Acyl carrier protein from Sporichthya, the target here, belongs to a family of small helical proteins that carry growing acyl chains during biosynthesis. The site considered presents a mixed chemical problem. Hydrophobic side chains (Phe52, Val53, Leu73, Leu78, Ile81, Ile82) lie on its helices, while acidic residues (Glu42, Asp43, Glu46, Glu48, Asp75, Asp77) crowd around them. A binder must cover the greasy surface without placing unfavorable charge or polarity beside it.

The binder was a nanobody, a single antibody domain that makes contact mainly through three loops, CDR1 to CDR3. Both chains are numbered sequentially from their first residue, not by an antibody scheme. Structures and effects on binding alike were computed: they are presumably sensible estimates from a predictive model, and nothing was measured.

Target sequence: MTTDARISADAEVLDVVRRLITEVVGEEYLLDLEIGRETSFEDDLEMESIEFVKFGSRLTAHYGGGVDFAAFLADKDLDEIIEMRVGTVVDYVIAATS

Starting nanobody: QVQLVESGGGSVQAGGSLRLSCAASGNTFSIKTMGWFRQAPGKEREGVAALIVIDGAGYYADSVKGRFTVSLDNAKNTVYLQMNSLKPEDTALYYCAANVGGPFFSIYRTGKPDYWGQGTQVTVSA

Modelled complex:
């Protein structure tokens, strides 16, 4: 993947991830928060476990068979999941759909 | 209110196995996550495993991954911790915990679960 194609894919995937987070959490919660690669699911978004599961299901449904968010999480230890940032998910999706 | 009761602790030689149980009672429908913590003598309590109730997915501390498995029996409102390939370092008082809401994962580092069990002792001899 070239540098220009990666920049485009990063922006496109980040935009999808932002939209899916917004659908799960609610627009009103996000009025003062700009979601970027460094946004933390736990600390910044304060996602409940149910919201995180819903997000994963929507992500998997959006990208289809190359993306399996449950399998992705199964490879991580507890500390990695607690500190997970949006950028980690974006990178996973890019890798899984390349 | 929710009550949590652990059982299954005991003594075992290194390399052995134990299965801990945590039976939940009371308003169990409200439980969103369940998990296990442990505290060894002279150490801080640490998270061991977490389970999200809605899909049964289990997550583990690096120190136990591949050796411990958390699972849920919804019919009995009971979560299990299967502990295999036990090491002396696993010696600790093991606590069941449950949350009814809030950011679950950060609670293992900064917060407190909504409910705790009394603890069950696991001792692993060399």
């Amino acid at each position: 993947m070239t540098t220009d194609a990666r920049i485009s894919a990063d922006a496109e995937v980040l935009d999808v991830v932002r939209r899916l987070i917004t659908e799960v959490v609610g627009e009103e919660y996000l009025l003062d928060l700009e979601i970027g690669r460094e946004t933390s699911f736990e600390d910044d978004l304060e996602m409940e476990s149910i919201e995180f599961v819903k997000f994963g299901s929507r992500l998997t449904a959006h990208y289809g068979g190359g993306v399996d968010f449950a399998a992705f999480l199964a490879d991580k230890d507890l500390d990695e999941i607690i500190e997970m940032r949006v950028g980690t998910v974006v990178d996973y999706v890019i890798a899984a759909t390349s | 209110q929710v009550q949590l009761v652990e059982s299954g602790g005991g003594s075992v030689q290194a390399g052995g196995s134990l299965r801990l149980s945590c039976a939940a009672s009371g308003n169990t429908f409200s439980i969103k996550t369940m998990g296990w913590f442990r505290q060894a003598p002279g150490k801080e309590r640490e998270g061991v495993a977490a389970l999200i109730v809605i899909d049964g997915a289990g997550y583990y501390a690096d120190s136990v991954k591949g050796r411990f498995t958390v699972s849920l029996d919804n019919a009995k409102n009971t979560v299990y911790l299967q502990m295999n390939s036990l090491k002396p370092e696993d010696t600790a008082l093991y606590y069941c915990a449950a949350n009814v809401g809030g950011p679950f994962f950060s609670i293992y580092r900064t917060g407190k679960p909504d409910y705790w069990g009394q603890g069950t002792q696991v001792t692993v001899s060399a």

In the starting model, Ile52, Ile54 and Tyr59 of CDR2 covered Ser49, Val53, Leu73, Leu78 and Ile81 of the target, while CDR3 lay along Glu42, Glu46, Phe52 and Ile82. The framework helped too: the backbones of binder Tyr60 and target Leu78 were hydrogen-bonded, and the Lys65 side chain bonded to the backbone of target Ala74, Asp75 and Lys76. Each variant below was built on the best design up to that point, called the parent.

The first variant carried Lys32→Leu/Ser106→Lys/Arg109→Asp. Lys32, in CDR1, had rested against target Ile50. In CDR3, Ser106 had hydrogen-bonded to Glu42, and Arg109 had lain against Ile82. The interface with the target after these mutations was plausibly less stable, and the parent was kept. The model gave no dependable placement for the new side chains. One likely factor was the negative charge of Asp109 close to an acidic part of the target, though the three changes were not separated.

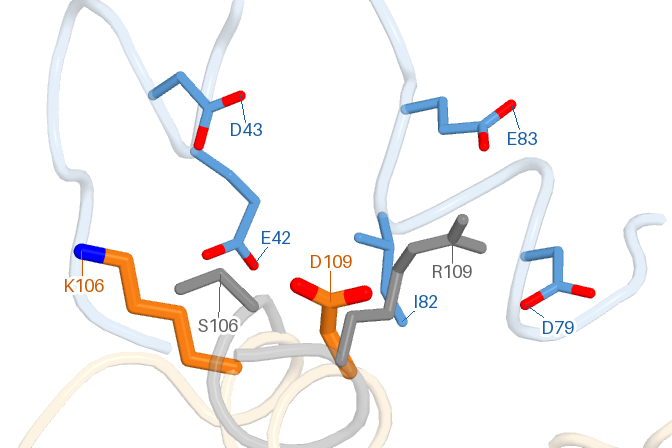
Arg109→Asp and Ser106→Lys near target residues Glu42, Asp43, Asp79, Ile82 and Glu83, with the old side chains gray, the new ones orange and the target's residues blue. The close-ups each come from a single predicted structure, whose polar contacts are dashed; only those that persist from model to model count as bonds in the text.

The next variant combined Ile52→Met in CDR2 with Phe105→Leu in CDR3. Ile52 had touched Ser49 and Val53; Phe105 had packed against Glu42, Phe52, Ile81 and Ile82 and hydrogen-bonded to Glu42 through its backbone. Relative to the parent, the pair was predicted to strengthen the association with the target, and it became the new parent. Met52 kept only Ser49, and Leu105 kept Ile81 and Ile82. Phe104 gained Phe52, while Ile54 and Asp55 lost Val53. Both replacements remained hydrophobic, but this tally of contacts does not explain the gain.

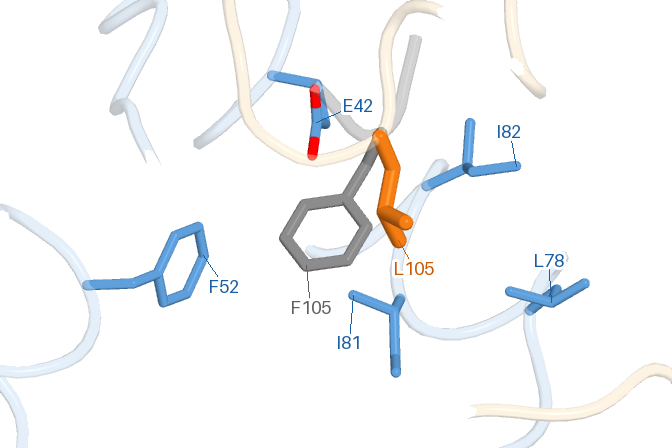
Phe105→Leu beside target residues Glu42, Phe52, Leu78, Ile81 and Ile82.

Tyr59→Leu/Arg109→Thr came next. In the parent, Tyr59 of CDR2 packed on Leu73 and Ile81, and Arg109 of CDR3 touched Glu42 and Ile82 while forming a salt bridge with Asp43. The double mutation was likely, relative to the parent, strongly detrimental to binding the target, and was dropped. Its predicted pose was too uncertain to supply new contacts. Threonine is uncharged and cannot replace the salt bridge, which may account for part of the loss; leucine is also smaller than tyrosine.

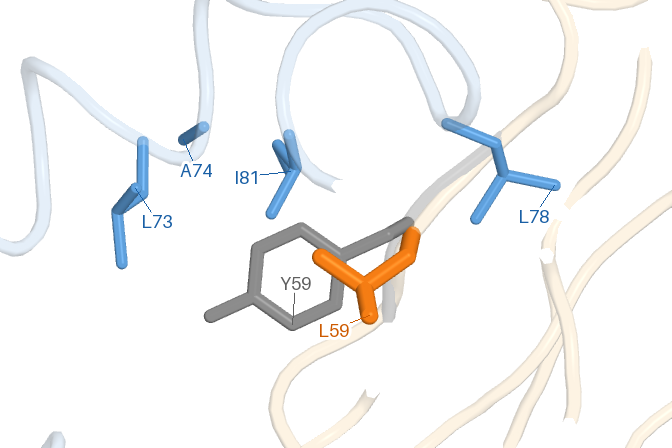
Tyr59→Leu, laid onto the earlier design's pose, with target residues Leu73, Ala74, Leu78 and Ile81.

Tyr59→His/Phe104→Trp/Leu105→Asn altered three contact residues together. Tyr59 covered Leu73 and Ile81. Phe104 paired backbone to backbone with Met47 and packed on Ser49, Phe52 and Ile81, and its neighbor Leu105 packed on Ile81 and Ile82. Predicted affinity for the target, with the parent as reference, decreased sharply, so the parent stood. None of the three could be placed reliably. Polar asparagine probably suited the isoleucine pair poorly, but the other two mutations may have mattered as much.

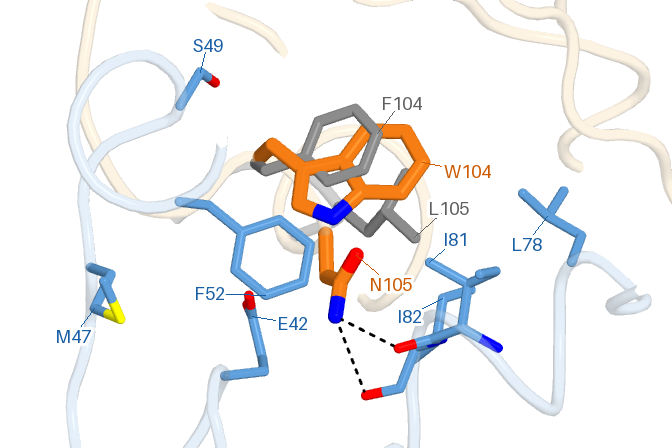
Phe104→Trp and Leu105→Asn around target residues Glu42, Met47, Ser49, Phe52, Leu78, Ile81 and Ile82.

Pro103→Gly/Leu105→Phe paired a new residue at one CDR3 position with the starting residue at another. Pro103 had packed on Glu46, and Leu105 on Ile81 and Ile82. With both mutations, binding to the target was predicted to be worse, and the parent was retained. Phe105 recovered the backbone hydrogen bond to Glu42 and packed on Glu42, Leu78, Ile81 and Ile82. Gly103, however, made only slight contact with Glu42, Glu46 and Met47, and Phe104 lost Phe52. Glycine's lack of a side chain is a plausible reason for the thinner contact.

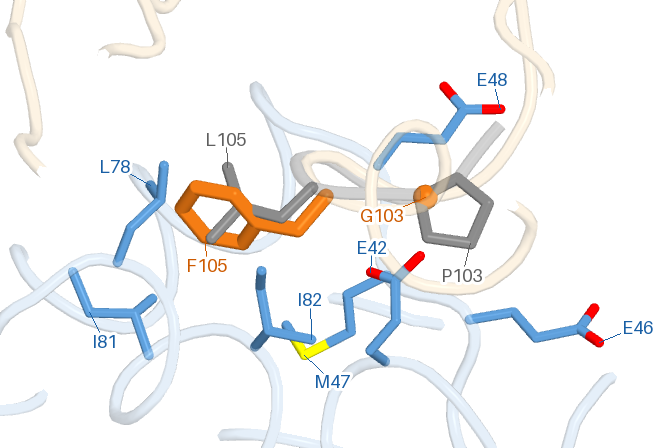
Leu105→Phe and Pro103→Gly near target residues Glu42, Glu46, Met47, Glu48, Leu78, Ile81 and Ile82.

Pro103→His/Leu105→Phe tested a larger, polar residue in place of the same proline, whose partner was Glu46, again with phenylalanine replacing the leucine on Ile81 and Ile82. Engineered into the parent, the pair was predicted to loosen binding to the target, and it was not carried forward. His103 still packed on Glu46, and Phe105 reached Glu42, Phe52, Ile81 and Ile82. Phe104, though, lost both its backbone pairing with Met47 and its contact with Phe52. That disturbance next door may explain the loss better than anything at Glu46.

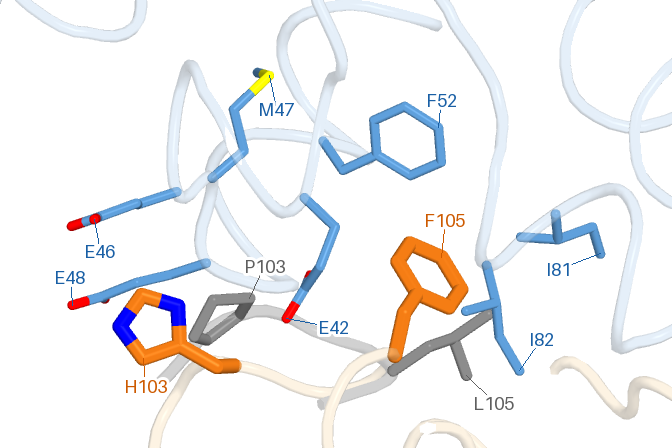
Leu105→Phe and Pro103→His near target residues Glu42, Glu46, Met47, Glu48, Phe52, Ile81 and Ile82.

Asp55→Asn/Leu105→Phe left Pro103 alone. Asp55, in CDR2, only grazed Val53; Leu105 packed on Ile81 and Ile82. The interface with the target after this double mutation was plausibly about as stable as before, and the parent stayed in place. Asn55 grazed Val53 just as lightly, and Phe105 hydrogen-bonded through its backbone to Glu42 while packing on Leu78, Ile81 and Ile82. Leucine and phenylalanine are both hydrophobic, which may be why the site tolerated either, unless the change at 55 masked a difference.

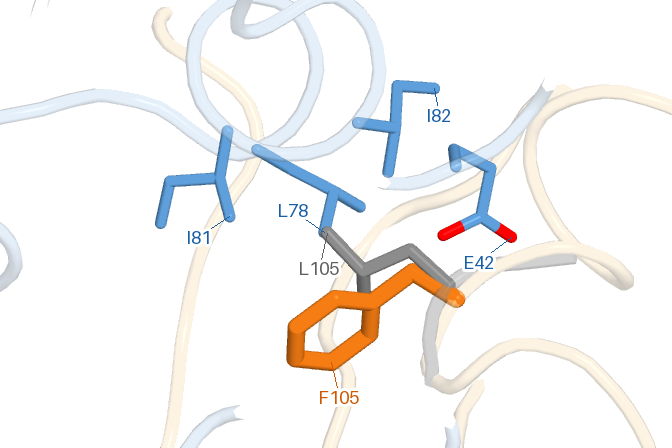
Leu105→Phe with target residues Glu42, Leu78, Ile81 and Ile82.

Tyr59→His/Pro103→Tyr/Leu105→Val spanned CDR2 and CDR3. The original residues touched Leu73 and Ile81, Glu46, and Ile81 and Ile82, respectively. Relative to the parent, the triple mutation was predicted to weaken the association with the target severely, and it was set aside. The modelled arrangement was too doubtful to yield contacts. Histidine is smaller and more polar than tyrosine, and so probably a poorer cover for Leu73 and Ile81, but no single mutation can be blamed.

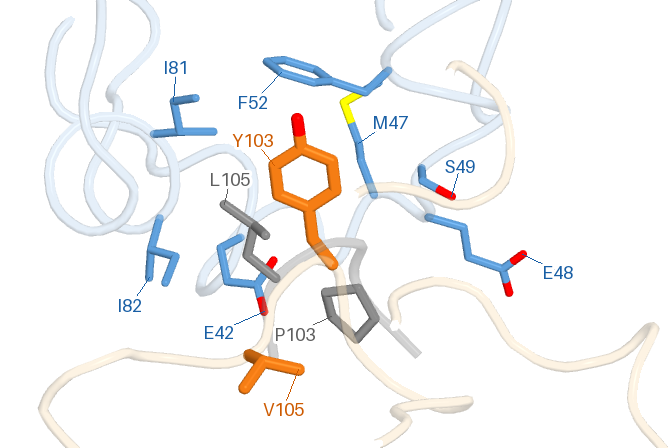
Pro103→Tyr and Leu105→Val near target residues Glu42, Met47, Glu48, Ser49, Phe52, Ile81 and Ile82.

Ala50→Gln/Ile54→Phe/Tyr108→Asp changed two CDR2 residues and one in CDR3. Ala50 lightly touched Leu78, Ile54 packed on Ile50, and Tyr108 packed on Leu78. The set was likely, relative to the parent, highly detrimental to binding the target, and the parent remained. No new position could be trusted in the model. Asp108 would set a negative charge against a leucine, a probable mismatch, although the bulkier residues at 50 and 54 could also have contributed.

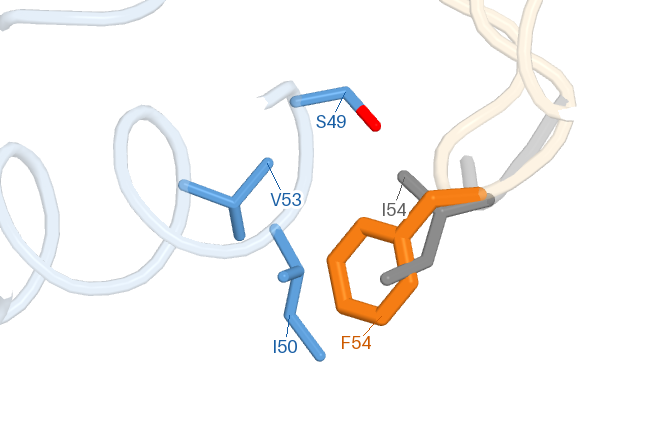
Ile54→Phe, laid onto the earlier design's pose, with target residues Ser49, Ile50 and Val53.

Tyr59→Arg/Phe104→Tyr/Tyr108→Phe followed. Tyr59 packed on Leu73 and Ile81; Phe104 on Ser49, Phe52 and Ile81, with backbone pairing to Met47; and Tyr108 on Leu78. Predicted affinity for the target, with the parent as reference, fell steeply, and the variant was discarded. The model did not settle on where the new residues sat. The likeliest difficulty was the charge of Arg59 facing Leu73 and Ile81, but the three effects remain entangled.

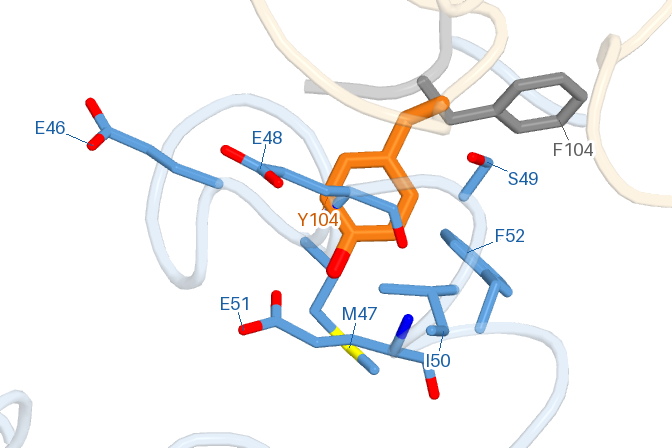
Phe104→Tyr, laid onto the earlier design's pose, with target residues Glu46, Met47, Glu48, Ser49, Ile50, Glu51 and Phe52.

Gly102→Asn/Pro103→Asn/Tyr108→Trp was confined to CDR3. Gly102 brushed Glu48, Pro103 packed on Glu46, and Tyr108 packed on Leu78. With these mutations, binding to the target was predicted to be far worse, and the parent was kept. The replacements had no trustworthy placement. Tryptophan is larger than tyrosine and may have been too bulky beside Leu78, yet the two asparagines could equally have disturbed the loop.

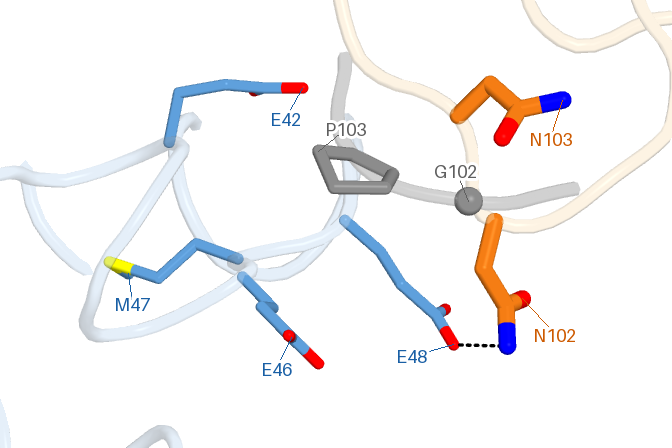
Pro103→Asn and Gly102→Asn near target residues Glu42, Glu46, Met47 and Glu48.

Tyr59→Leu/Phe104→Tyr brought together two mutations already seen in other company. Tyr59 covered Leu73 and Ile81, while Phe104 held Ser49, Phe52 and Ile81 and paired with the backbone of Met47. Engineered into the parent, the pair was predicted to loosen binding to the target greatly, and it went no further. Its contacts could not be resolved. The added hydroxyl of Tyr104 may have been unwelcome near Phe52 and Ile81, but the smaller Leu59 is an equally possible cause.

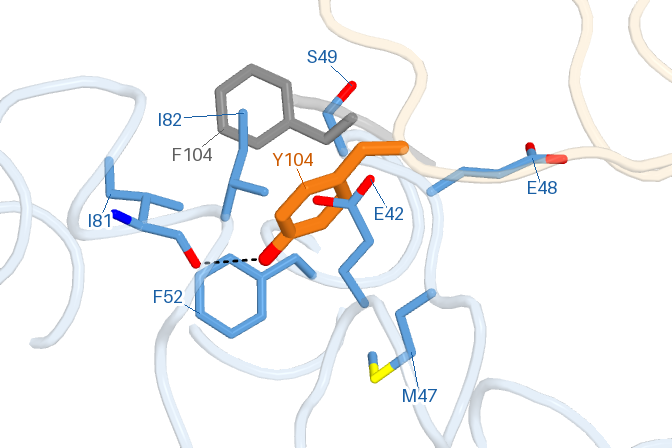
Phe104→Tyr with target residues Glu42, Met47, Glu48, Ser49, Phe52, Ile81 and Ile82.

Met52→His/Ile54→His/Tyr59→Ile reworked CDR2 alone. Met52 packed on Ser49, Ile54 on Ile50, and Tyr59 on Leu73 and Ile81. The interface with the target after the triple mutation was plausibly much less stable, so the parent was unchanged. The model offered no firm pose for the altered loop. The two histidines replaced hydrophobic side chains with polar ones, a probable cost at least at Ile50, while Ile59 gave up the size and ring of tyrosine.

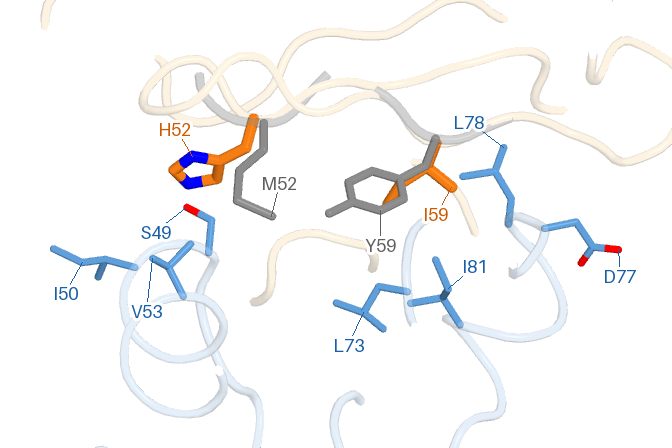
Tyr59→Ile and Met52→His, laid onto the earlier design's pose, with target residues Ser49, Ile50, Val53, Leu73, Asp77, Leu78 and Ile81.

Tyr59→Asn/Tyr108→Glu/Arg109→Tyr replaced the residue on Leu73 and Ile81, the residue on Leu78, and the arginine that touched Glu42 and Ile82 and formed a salt bridge with Asp43. Relative to the parent, the three mutations were predicted to weaken the association with the target drastically, and they were abandoned. No new contacts could be assigned. The binder lost a positive charge and gained a negative one near an acidic region, which probably hurt, though Asn59 muddies the account.

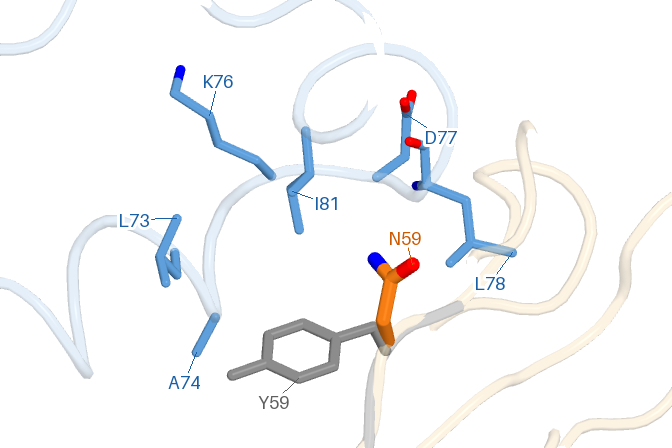
Tyr59→Asn, laid onto the earlier design's pose, with target residues Leu73, Ala74, Lys76, Asp77, Leu78 and Ile81.

Leu105→Asp/Ser106→Phe altered adjacent CDR3 residues. Leu105 packed on Ile81 and Ile82, and Ser106 made slight contact with Glu42. The pair was likely, relative to the parent, severely detrimental to binding the target, and the parent was retained. Neither side chain could be located with confidence. A charged aspartate in place of leucine was probably ill matched to two isoleucines, but bulky Phe106 was not tested separately.

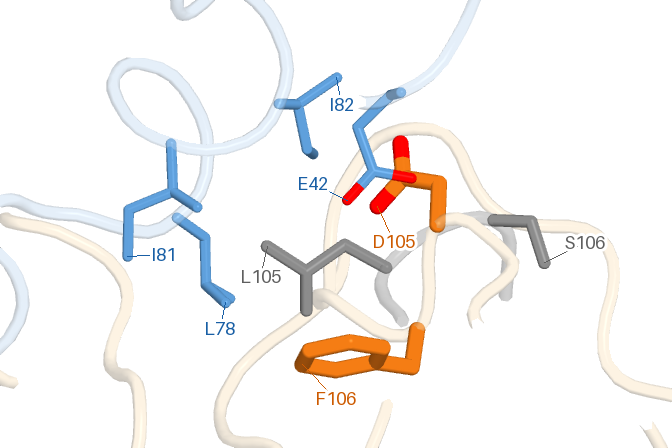
Leu105→Asp and Ser106→Phe, laid onto the earlier design's pose, with target residues Glu42, Leu78, Ile81 and Ile82.

Phe104→Met/Ser106→Gly/Lys112→Glu also lay in CDR3. Phe104 packed on Ser49, Phe52 and Ile81 and paired with the backbone of Met47; Ser106 brushed Glu42; Lys112 had no steady contact. Predicted affinity for the target, with the parent as reference, increased, and this variant became the new parent. Met104 kept the Met47 pairing and packed on Phe41, Glu42, Met47 and Phe52, while Gly106 formed a backbone hydrogen bond to Glu42. Glu112 stayed clear of the target. Elsewhere, the Arg109 salt bridge to Asp43 was lost. Methionine's hydrophobic character probably suited Phe52, but the gain belongs to the set.

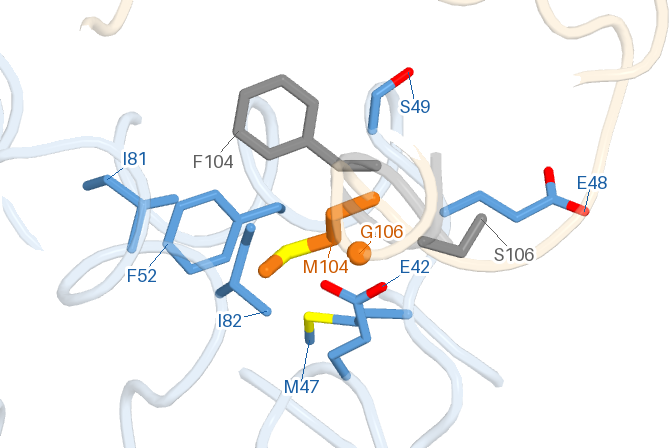
Phe104→Met and Ser106→Gly near target residues Glu42, Met47, Glu48, Ser49, Phe52, Ile81 and Ile82.

Ile107→Met/Tyr108→Phe/Thr110→Asn stayed in the same loop. Ile107 grazed Glu42, Tyr108 now only grazed Leu78, and Thr110 had no steady contact. With these mutations, binding to the target was predicted to be far better, and the variant became the parent. Phe108 packed on Leu78, whereas Met107 and Asn110 made no lasting contact. Pro103 regained Glu46, Met104 gained Ser49, and Leu105 regained Ile81. Losing the tyrosine hydroxyl probably favored contact with Leu78, though the share of each mutation is unknown.

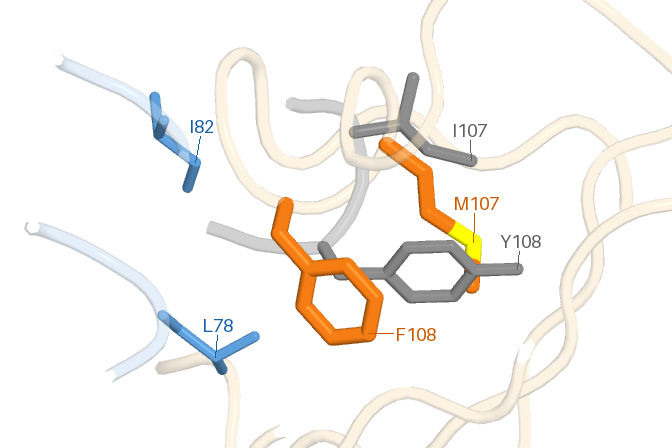
Tyr108→Phe and Ile107→Met beside target residues Leu78 and Ile82.

Tyr59→Trp/Leu105→Val kept an aromatic residue at one position and a hydrophobic one at the other. Tyr59 packed on Leu73 and Ile81; Leu105 packed on Leu78, Ile81 and Ile82 and hydrogen-bonded to Glu42 through its backbone. Engineered into the parent, the pair was predicted to loosen binding to the target markedly, and the parent held. The new contacts could not be determined. Size is the likely issue, tryptophan being larger than tyrosine and valine smaller than leucine, but the two were not separated.

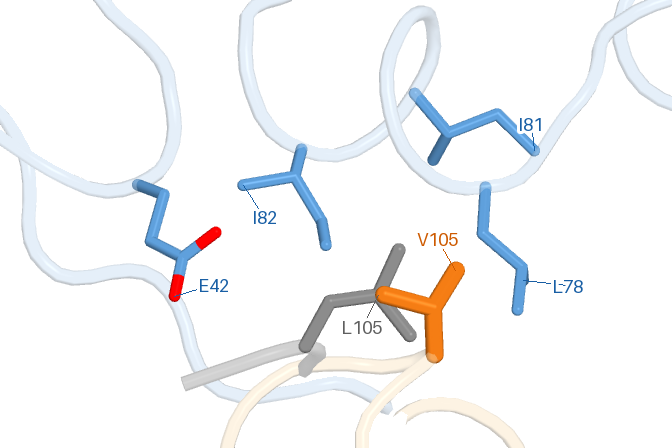
Leu105→Val with target residues Glu42, Leu78, Ile81 and Ile82.

Gly102→Phe/Gly106→Asp/Arg109→Glu returned to CDR3. Gly102 brushed Glu48, Gly106 brushed Glu42, and Arg109 packed on Asp43 and Ile82, with its salt bridge to Asp43 restored. The interface with the target after these mutations was plausibly far less stable, and the variant was rejected. The model reached no settled placement. Two new negative charges near Glu42 and Asp43 would be expected to repel, although bulky Phe102 may have added to the harm.

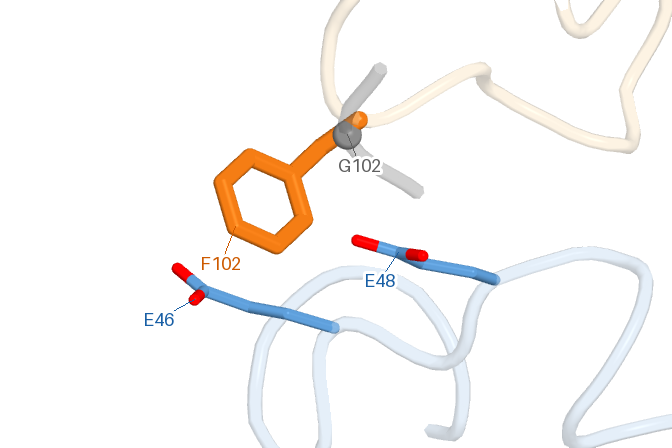
Gly102→Phe, laid onto the earlier design's pose, with target residues Glu46 and Glu48.

The best design overall was therefore the parent completed by Ile107→Met/Tyr108→Phe/Thr110→Asn. It was predicted to bind far better than the starting nanobody, and its modelled interface was confident.

Best design: QVQLVESGGGSVQAGGSLRLSCAASGNTFSIKTMGWFRQAPGKEREGVAALMVIDGAGYYADSVKGRFTVSLDNAKNTVYLQMNSLKPEDTALYYCAANVGGPMLGMFRNGEPDYWGQGTQVTVSA

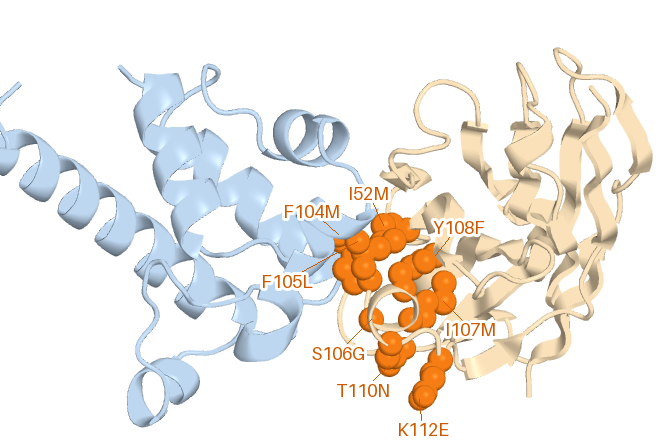
The whole final complex, with the target pale blue, the binder pale orange and the side chains that differ from the start shown as orange spheres.

For this target, the predictions favored a hydrophobic center with a positive charge at its acidic edge. Tyr59 faced Leu73 and Ile81, and every variant that replaced it, whether with a smaller, polar, charged or larger residue, fared far worse. Other mutations were always present, so keeping tyrosine is prudent rather than proven. At 105, leucine and phenylalanine both appeared acceptable against Ile81 and Ile82; valine, asparagine and aspartate appeared only in failing combinations. Methionine at 104 and phenylalanine at 108 belonged to the best design, resting on Phe52 and Leu78, but Phe108 had also appeared in a poor combination, so its value may depend on its surroundings.

Pro103, beside Glu46, is best left alone, since all four replacements accompanied losses. Arg109 is best kept for Asp43: aspartate, glutamate, threonine and tyrosine all coincided with weaker predicted binding. Glycine at 106 was compatible with the best design, while larger residues there were not favored in the combinations tried. In CDR2, methionine at 52 and isoleucine at 54 suited Ser49 and Ile50, and histidine at both coincided with a large loss. The framework contacts of Tyr60 and Lys65 persisted but were never tested. Above all, the predictions advise against adding negative charge near Glu42 and Asp43, or polar groups against the leucines and isoleucines.